# Designing a nanobody against a Streptomyces ferredoxin

The target is a ferredoxin from Streptomyces: MPYVITQACLDVMDKSCMEECPADCIYEGDRMLYIQPDECVECGRCEPVCPQISIFHHEDLPAEAEQSQRVNAEFFTLEIAGAEPLGSPGGARKVGRVGRDHPEVGA

The starting nanobody, numbered sequentially along its chain, is: EVQLVESGGGLVQPGRSLTLSCAASGFTVSTRQMGWYRQAPGKQRELVAAIPLNRTRYADSVKGRFTISRDNAKNSIYLQMNSLRPEDTALYYCAAFSFKEIERYWGQGTQVTVSS

In silico complex, binder last:
Amino acid sequence: MPYVITQACLDVMDKSCMEECPADCIYEGDRMLYIQPDECVECGRCEPVCPQISIFHHEDLPAEAEQSQRVNAEFFTLEIAGAEPLGSPGGARKVGRVGRDHPEVGA
Amino acid sequence: EVQLVESGGGLVQPGRSLTLSCAASGFTVSTRQMGWYRQAPGKQRELVAAIPLNRTRYADSVKGRFTISRDNAKNSIYLQMNSLRPEDTALYYCAAFSFKEIERYWGQGTQVTVSS
């Protein structure tokens, strides 16, 4: 039942949310950030600090952004650009910038 | 075509109030993420207040002094600014974000100047 980052984050990547996340579950792609849904503890600290207002609890997603829940989850389960799926690494800081995006981002 | 038109800026003395208005066309404000931003000379544009859906957010520096609101019948949002300070001097922008088009739209801005 995670929080979800929408494409309001696209090409902005403010990253204040990463600093607030106690589970360190917000990962850096190339053009936006992604929340790992199995690592998210639903604390809500990330949502109010985003100046682009890109983060929502999954129950509050705008209708036109509903795919973002799948996109956040699939960032970790798909082979993207030939790279092995990230899975659930257990911390974004040790992974660093992933540098790639879900194929639907920006499309 | 999306358009945002701000109005209501001006020169005011510290401690006074202003109401900014933003009239939207090309979309319905209740279906979009709406907000007010400001940019002072030499500074980055910063979020002042937002209405993502029915929840409001405020920058810490304006909490208790500014109120954002939405009038669906007039397809507009407003910023009530009370107890204005010289530090509130800035060009104020209305913004909307389209989740369908993945685009952020900006008005031309309205200047607020608080002269001590």

Every structure and binding outcome here comes from prediction, and none has been measured.

## CDR2 and CDR3 at the interface

What does the binder substitution set A50E+R57W+R104Q do to binding?

Result: It is very unfavourable, with a large drop in predicted binding. In the starting binder, A50 rests on target I53, R57 forms a salt bridge with target E47, and R104 hydrogen-bonds to target Q52. The candidate has no reliable pose. Placing a charge beside a hydrophobic side chain could hurt, as could losing either arginine, but the three effects cannot be separated.

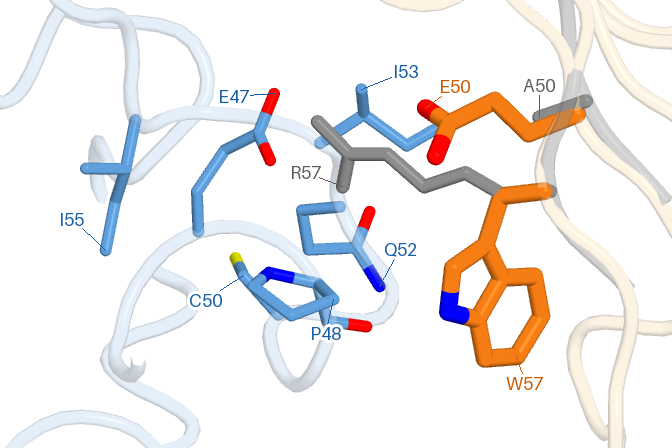
R57W and A50E are overlaid on the earlier pose near target E47, Q52 and I53, with old side chains gray, new ones orange and target residues blue. These views use one predicted model apiece and draw its polar contacts as dashes; the text follows the consensus of the predictions, so the two can differ.

Is R57K better, worse or a tie?

Result: It is a predicted tie, so the starting design stays. Lysine keeps the salt bridge and backbone hydrogen bond to target E47 and still touches I53, giving up only the packing on P48. Either long, positive side chain seems to serve in this pose.

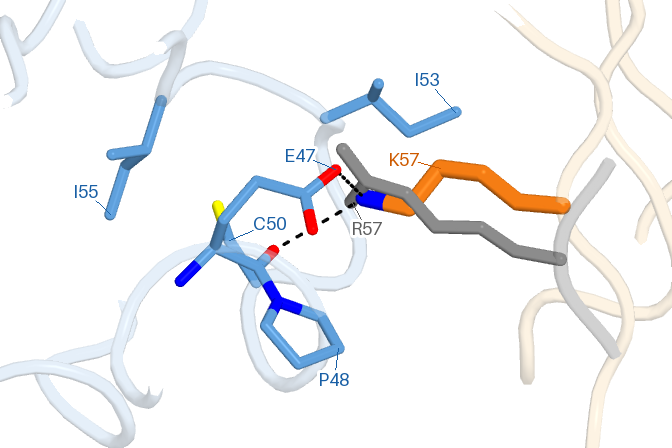
R57K is shown with target E47, P48 and I53.

Is I102T, in CDR3, harmful or helpful?

Result: Very harmful, according to the prediction. Binder I102 lies against target Q7 and L10, and with threonine there is no dependable model of the complex. Threonine is also branched, but it is smaller and carries a hydroxyl, which probably suits this contact poorly.

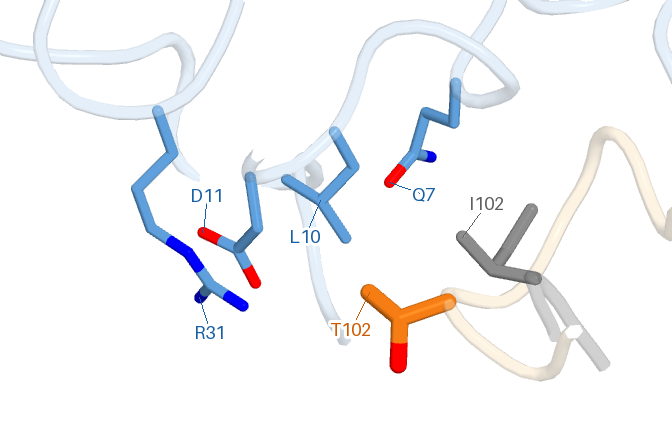
I102T is overlaid on the earlier pose beside target Q7 and L10.

What is the expected effect of I102H?

Result: It is expected to diminish binding greatly. Histidine puts a polar ring where isoleucine meets target Q7 and L10, and again the binder cannot be placed with confidence. Two differently shaped polar residues fare badly, which suggests a need for a nonpolar side chain.

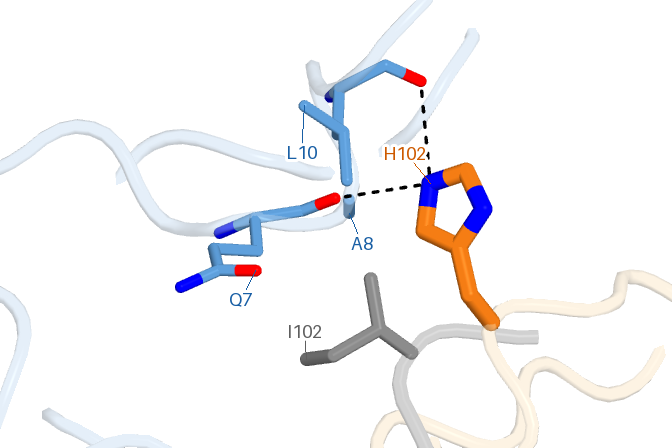
I102H is shown with target Q7, A8 and L10.

## CDR1 and CDR2 around target E47 and I53

Does R55K cost us anything?

Result: No, it gains predicted binding and becomes the best design so far. Binder R55 forms salt bridges with target E47 and D60, whereas lysine only grazes E47. Meanwhile, the neighbouring binder residue N54 gains a hydrogen bond to target D60. That may compensate, though the contacts do not fully explain why giving up salt bridges helps.

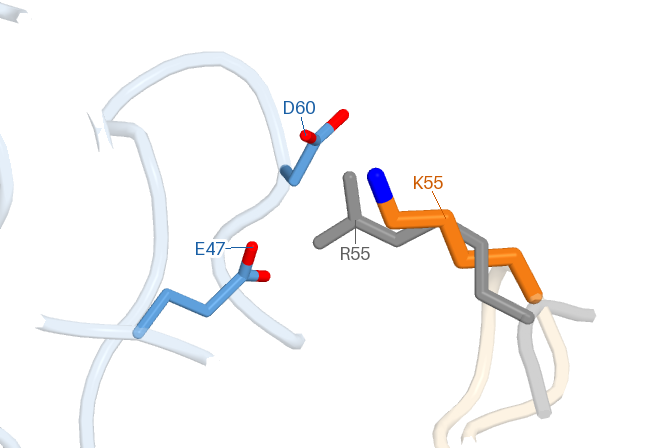
R55K is shown with target E47 and D60.

Would the binder hold on more firmly with Q33N+K55R+R57G?

Result: No, it is predicted to hold far less firmly, and no trustworthy pose emerges. The candidate shortens binder Q33, which hydrogen-bonds to the target backbone at Q52 and I53, and undoes the previous substitution. It also removes the R57 side chain, now bonded to the target backbone at E47, P48 and C50. No single change can take the blame.

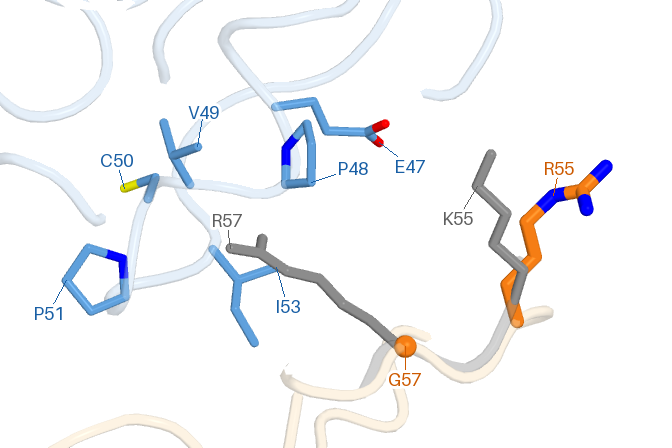
R57G and K55R are overlaid on the earlier pose near target E47, P48, C50 and I53.

How does Q33L, in CDR1, affect binding?

Result: Unfavourably, as predicted binding suffers. Leucine sits against target I53 and F56 but cannot make glutamine's hydrogen bonds to the backbone. Binder N54 also loses its bond to target D60, and binder K100 leaves target E64. New contacts, including a salt bridge from binder K55 to target D60, apparently fall short of covering these losses.

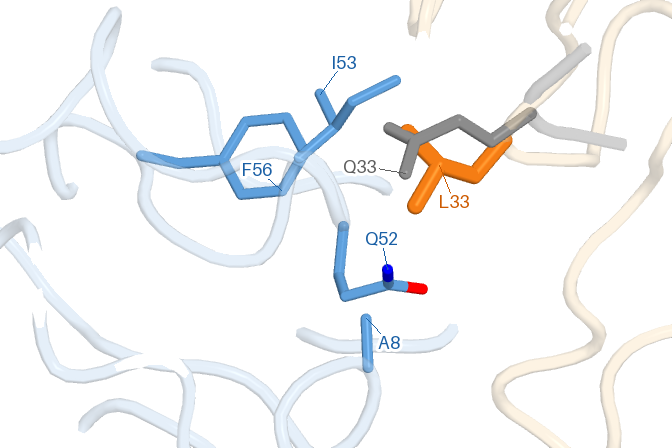
Q33L is shown with target Q52, I53 and F56.

Does P52L+R57G+Y58F come out better, worse or tied?

Result: Better in the prediction, and all three substitutions are carried forward. Binder P52 only brushes target I53, while leucine packs against both I53 and F56. G57 gives up arginine's hydrogen bonds, and F58 makes slight contact with target P51, where tyrosine has no steady partner.

The pose also shifts. Binder Y37 moves its hydrogen bond from the backbone of target P51 to Q52, binder L47 and A50 gain packing on that same glutamine, and binder Q33 lets go of target I53. Better hydrophobic coverage is a plausible reason for the gain, but no substitution is tested alone.

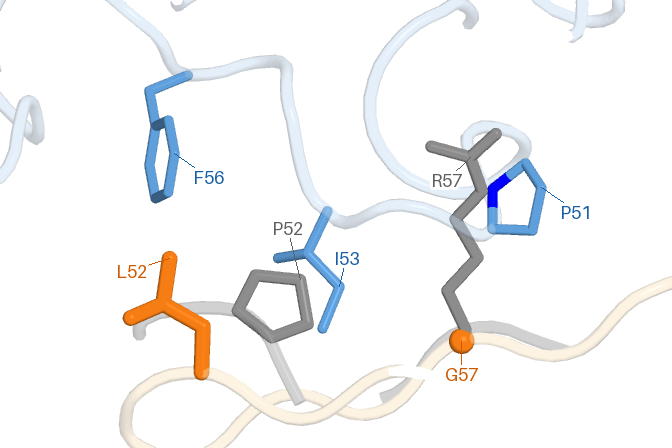
R57G and P52L are shown near target P51, I53 and F56, with the old binder overlaid on the new pose.

## The target surfaces at Q7 and I53

Does F97Y help or harm?

Result: It harms predicted binding. Binder F97, in CDR3, covers target Q7, A8 and L10. Tyrosine adds a hydrogen bond to the A8 backbone but stops packing on L10. Binder R104 also loses its bond to target L10, and binder F99 its contact with target A8, so the extra hydroxyl seems to disturb more than it adds.

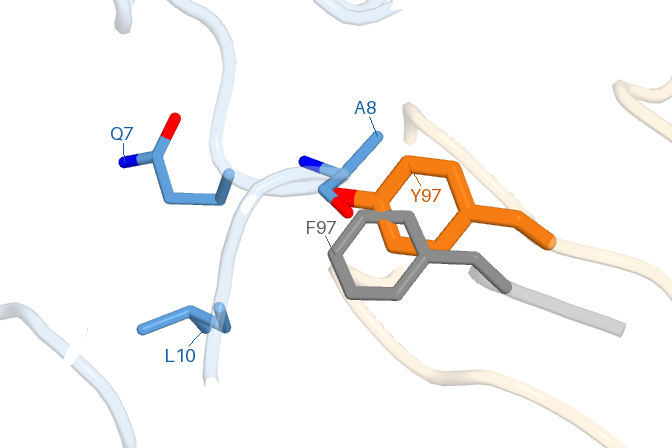
F97Y is shown with target Q7, A8 and L10.

What should we expect from Q33L+A50V+I102H?

Result: Expect much weaker binding, with no reliable pose to inspect. The candidate removes binder Q33's hydrogen bond to target Q52, enlarges a residue lying against target Q52 and I53, and puts histidine beside target Q7. I102H is a suspect given its earlier result, but its share is not isolated here.

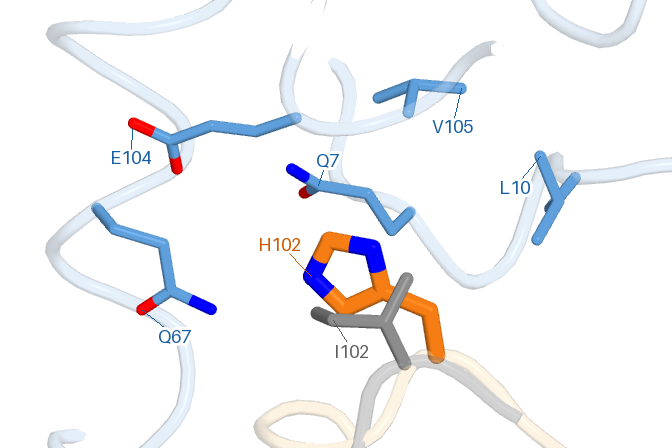
I102H is shown with target Q7, L10, Q67 and E104.

Is there a price for L52F+G57N+F97I?

Result: Yes, a great deal of predicted binding is lost. Binder F52 extends to target P62, and N57 hydrogen-bonds to the backbone of target P51. However, the smaller I97 misses target L10, binder F99 loses target T6 and A8, and binder A50 loses target Q52. The new contacts may come at the expense of more valuable ones, though the responsible substitution is unknown.

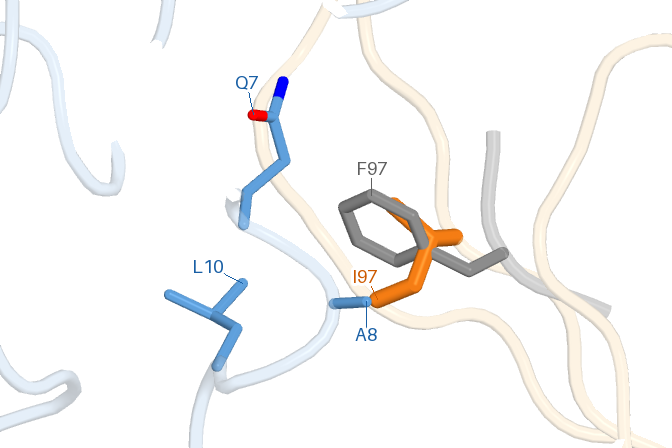
F97I is shown with target Q7, A8 and L10.

Would going back to arginine with K55R tighten the grip?

Result: No, the modelled grip is about as firm as before, and lysine stays. In the shifted pose, binder K55 forms a salt bridge with target E47 and leans on I53. Arginine keeps both and adds packing on target E47 and F56 to no clear benefit. Lysine's earlier advantage seems to depend on its surroundings.

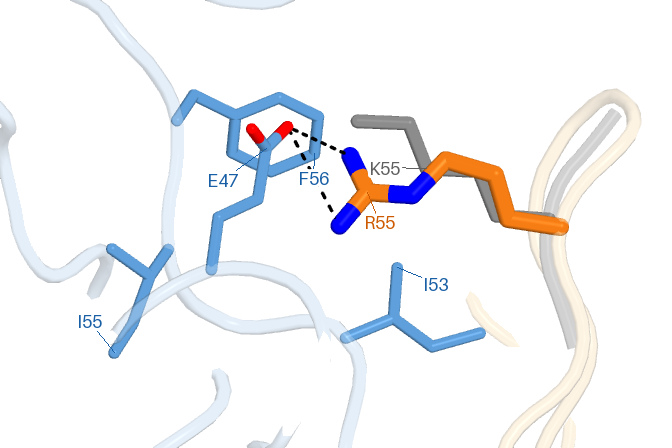
K55R is shown with target E47, I53 and F56.

## CDR3 beside target Q7, A8 and L10

What does I102V do to binding?

Result: It is neutral, leaving predicted binding about the same, and I102 is kept. Valine touches target Q7 just as isoleucine does. It is close to threonine in size and shape, so polarity is the likelier problem with I102T, although that comparison spans a change of pose.

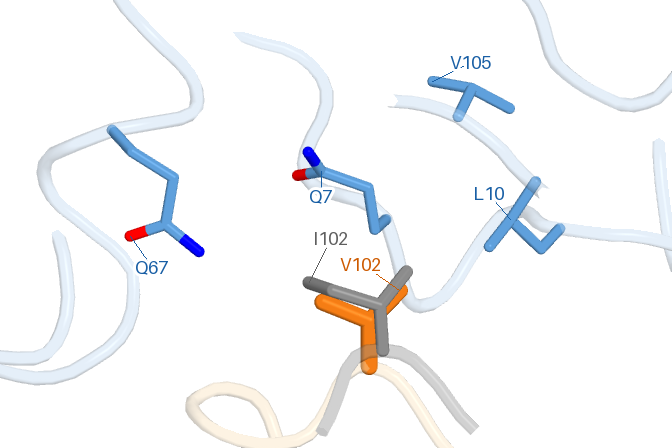
I102V is shown with target Q7, L10, Q67 and V105.

Is R104I a win, a loss or a tie?

Result: A predicted loss. Binder R104 now donates hydrogen bonds to the target backbone at A8 and L10. Isoleucine has neither the reach nor the side-chain donors, and it makes no lasting contact with the target. A hydrogen bond from the backbone of binder F99 to target Q67 also disappears.

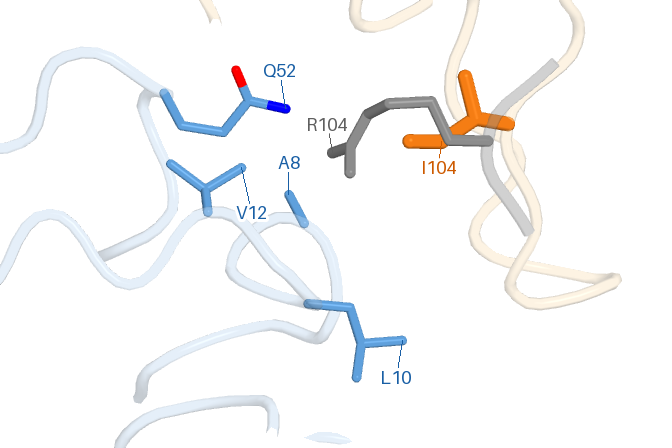
R104I is shown with target A8, L10, V12 and Q52.

## CDR1 and CDR2 facing target P51 to I53

Is Q33L harmful or helpful on the best design so far?

Result: Helpful, the prediction says, and it is carried forward. Leucine trades a hydrogen bond to the backbone of target Q52 for packing on I53, while binder F99 and K100 pick up target P62 and E64, respectively.

The same substitution hurts in the earlier pose, where glutamine also bonds to and packs on target I53. After the shift, glutamine probably has less to lose, and leucine restores a missing contact.

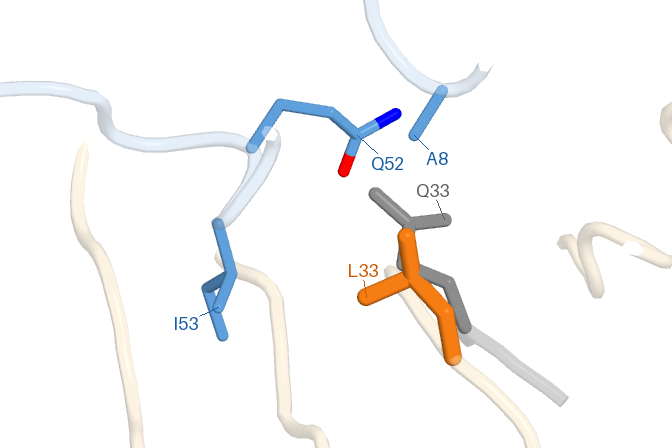
Q33L is shown with target A8, Q52 and I53.

What effect is G57K expected to have?

Result: It is expected to weaken binding sharply. Binder G57 only skims target P51 and I53, and the lysine candidate finds no convincing pose. Lysine is tolerated here in the starting design, so the shifted arrangement may leave too little room, or may rely on a backbone shape that glycine adopts easily.

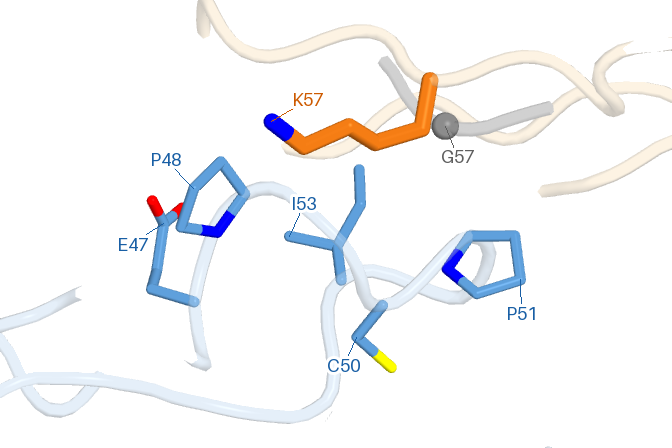
G57K is shown with target E47, P51 and I53.

## Along the CDR3 and CDR2 loops

Does R104S cost any binding?

Result: Yes, the predicted loss is large. Serine can form hydrogen bonds but appears too short to reach the backbone of target A8 and L10. Binder F97 also comes away from target Q7 and A8, despite new packing elsewhere in the loop. Together with R104I, this suggests that arginine's length and donors both help hold CDR3 in place.

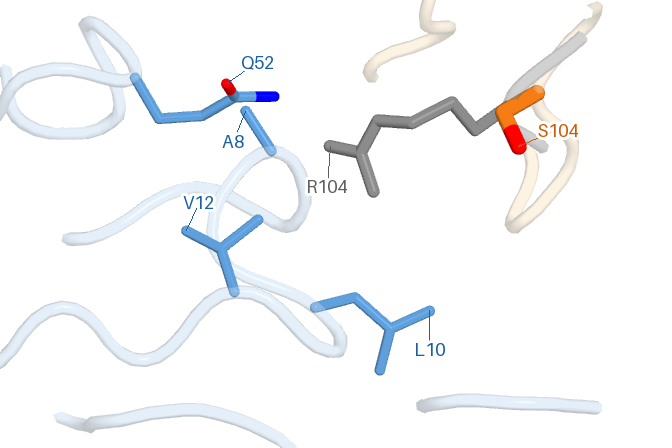
R104S is shown with target A8, L10, V12 and Q52.

Would I102L make the binder hold more firmly?

Result: No, it is predicted to hold about as firmly, so isoleucine remains. Leucine preserves the contact with target Q7. Binder F99 and K100 lose target P62 and E64 with little consequence, which hints that those contacts are secondary.

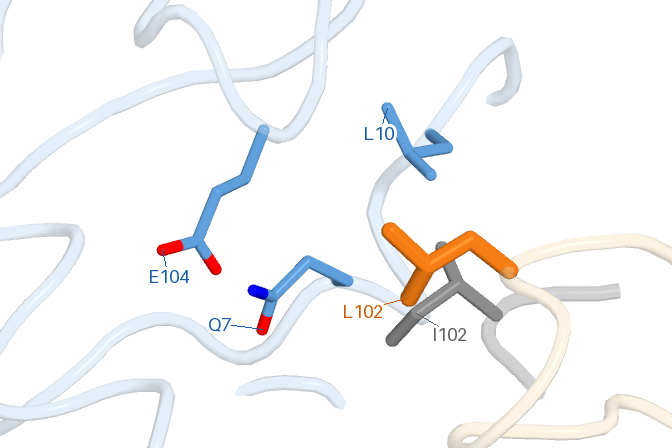
I102L is shown with target Q7, L10 and E104.

How does G57V affect binding?

Result: Very unfavourably, with predicted binding falling steeply. A hydrophobic residue might seem suited to target P51 and I53, yet the valine candidate cannot be placed reliably. With both a charged and a nonpolar replacement faring badly, space or backbone geometry is the likelier constraint.

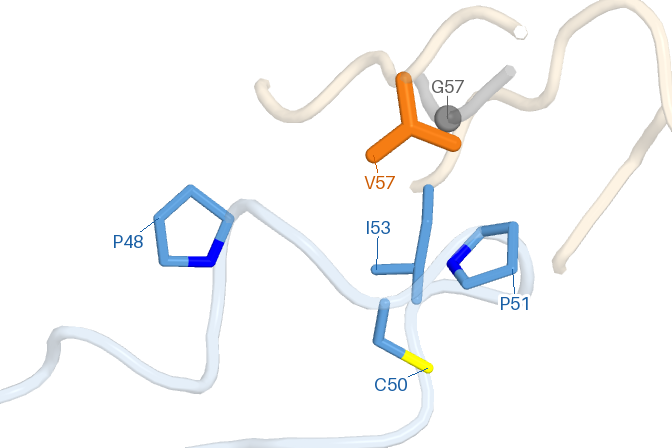
G57V is shown with target P48, C50, P51 and I53.

## The whole interface

The best design overall carries Q33L+P52L+R55K+R57G+Y58F. It is predicted to bind far better than the starting nanobody, and its interface is modelled with confidence.

Its sequence is: EVQLVESGGGLVQPGRSLTLSCAASGFTVSTRLMGWYRQAPGKQRELVAAILLNKTGFADSVKGRFTISRDNAKNSIYLQMNSLRPEDTALYYCAAFSFKEIERYWGQGTQVTVSS

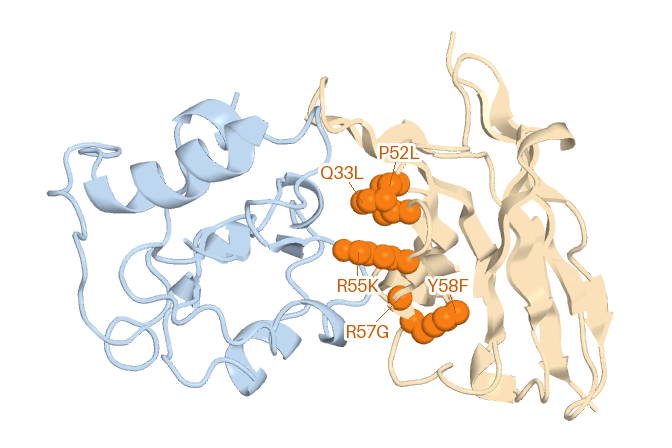
The final complex has the target in pale blue and the binder in pale orange, with side chains that differ from the start as orange spheres.

The predictions favour a binder that covers two parts of this ferredoxin. Around target I53 and F56, they favour hydrophobic packing from binder L33, A50 and L52, with framework Y37 and L47 holding target Q52. Binder position 55 takes lysine or arginine to pair with target E47, and position 57 does best as glycine in the final pose.

Along target T6 to L10, CDR3 carries the interface. The predictions prefer phenylalanine to tyrosine at binder position 97, an aliphatic isoleucine, valine or leucine at 102, and arginine at 104 to reach the target backbone. Binder F99 links this patch to target P62, E64 and A65, though no substitution tests it.

The predictions argue against polar residues at binder position 102, shorter side chains at 104, and added bulk at 57 once the pose has shifted. Extra hydrogen bonds do not guarantee a gain, and a substitution that loses in one pose, as Q33L does, can be worth trying again in another.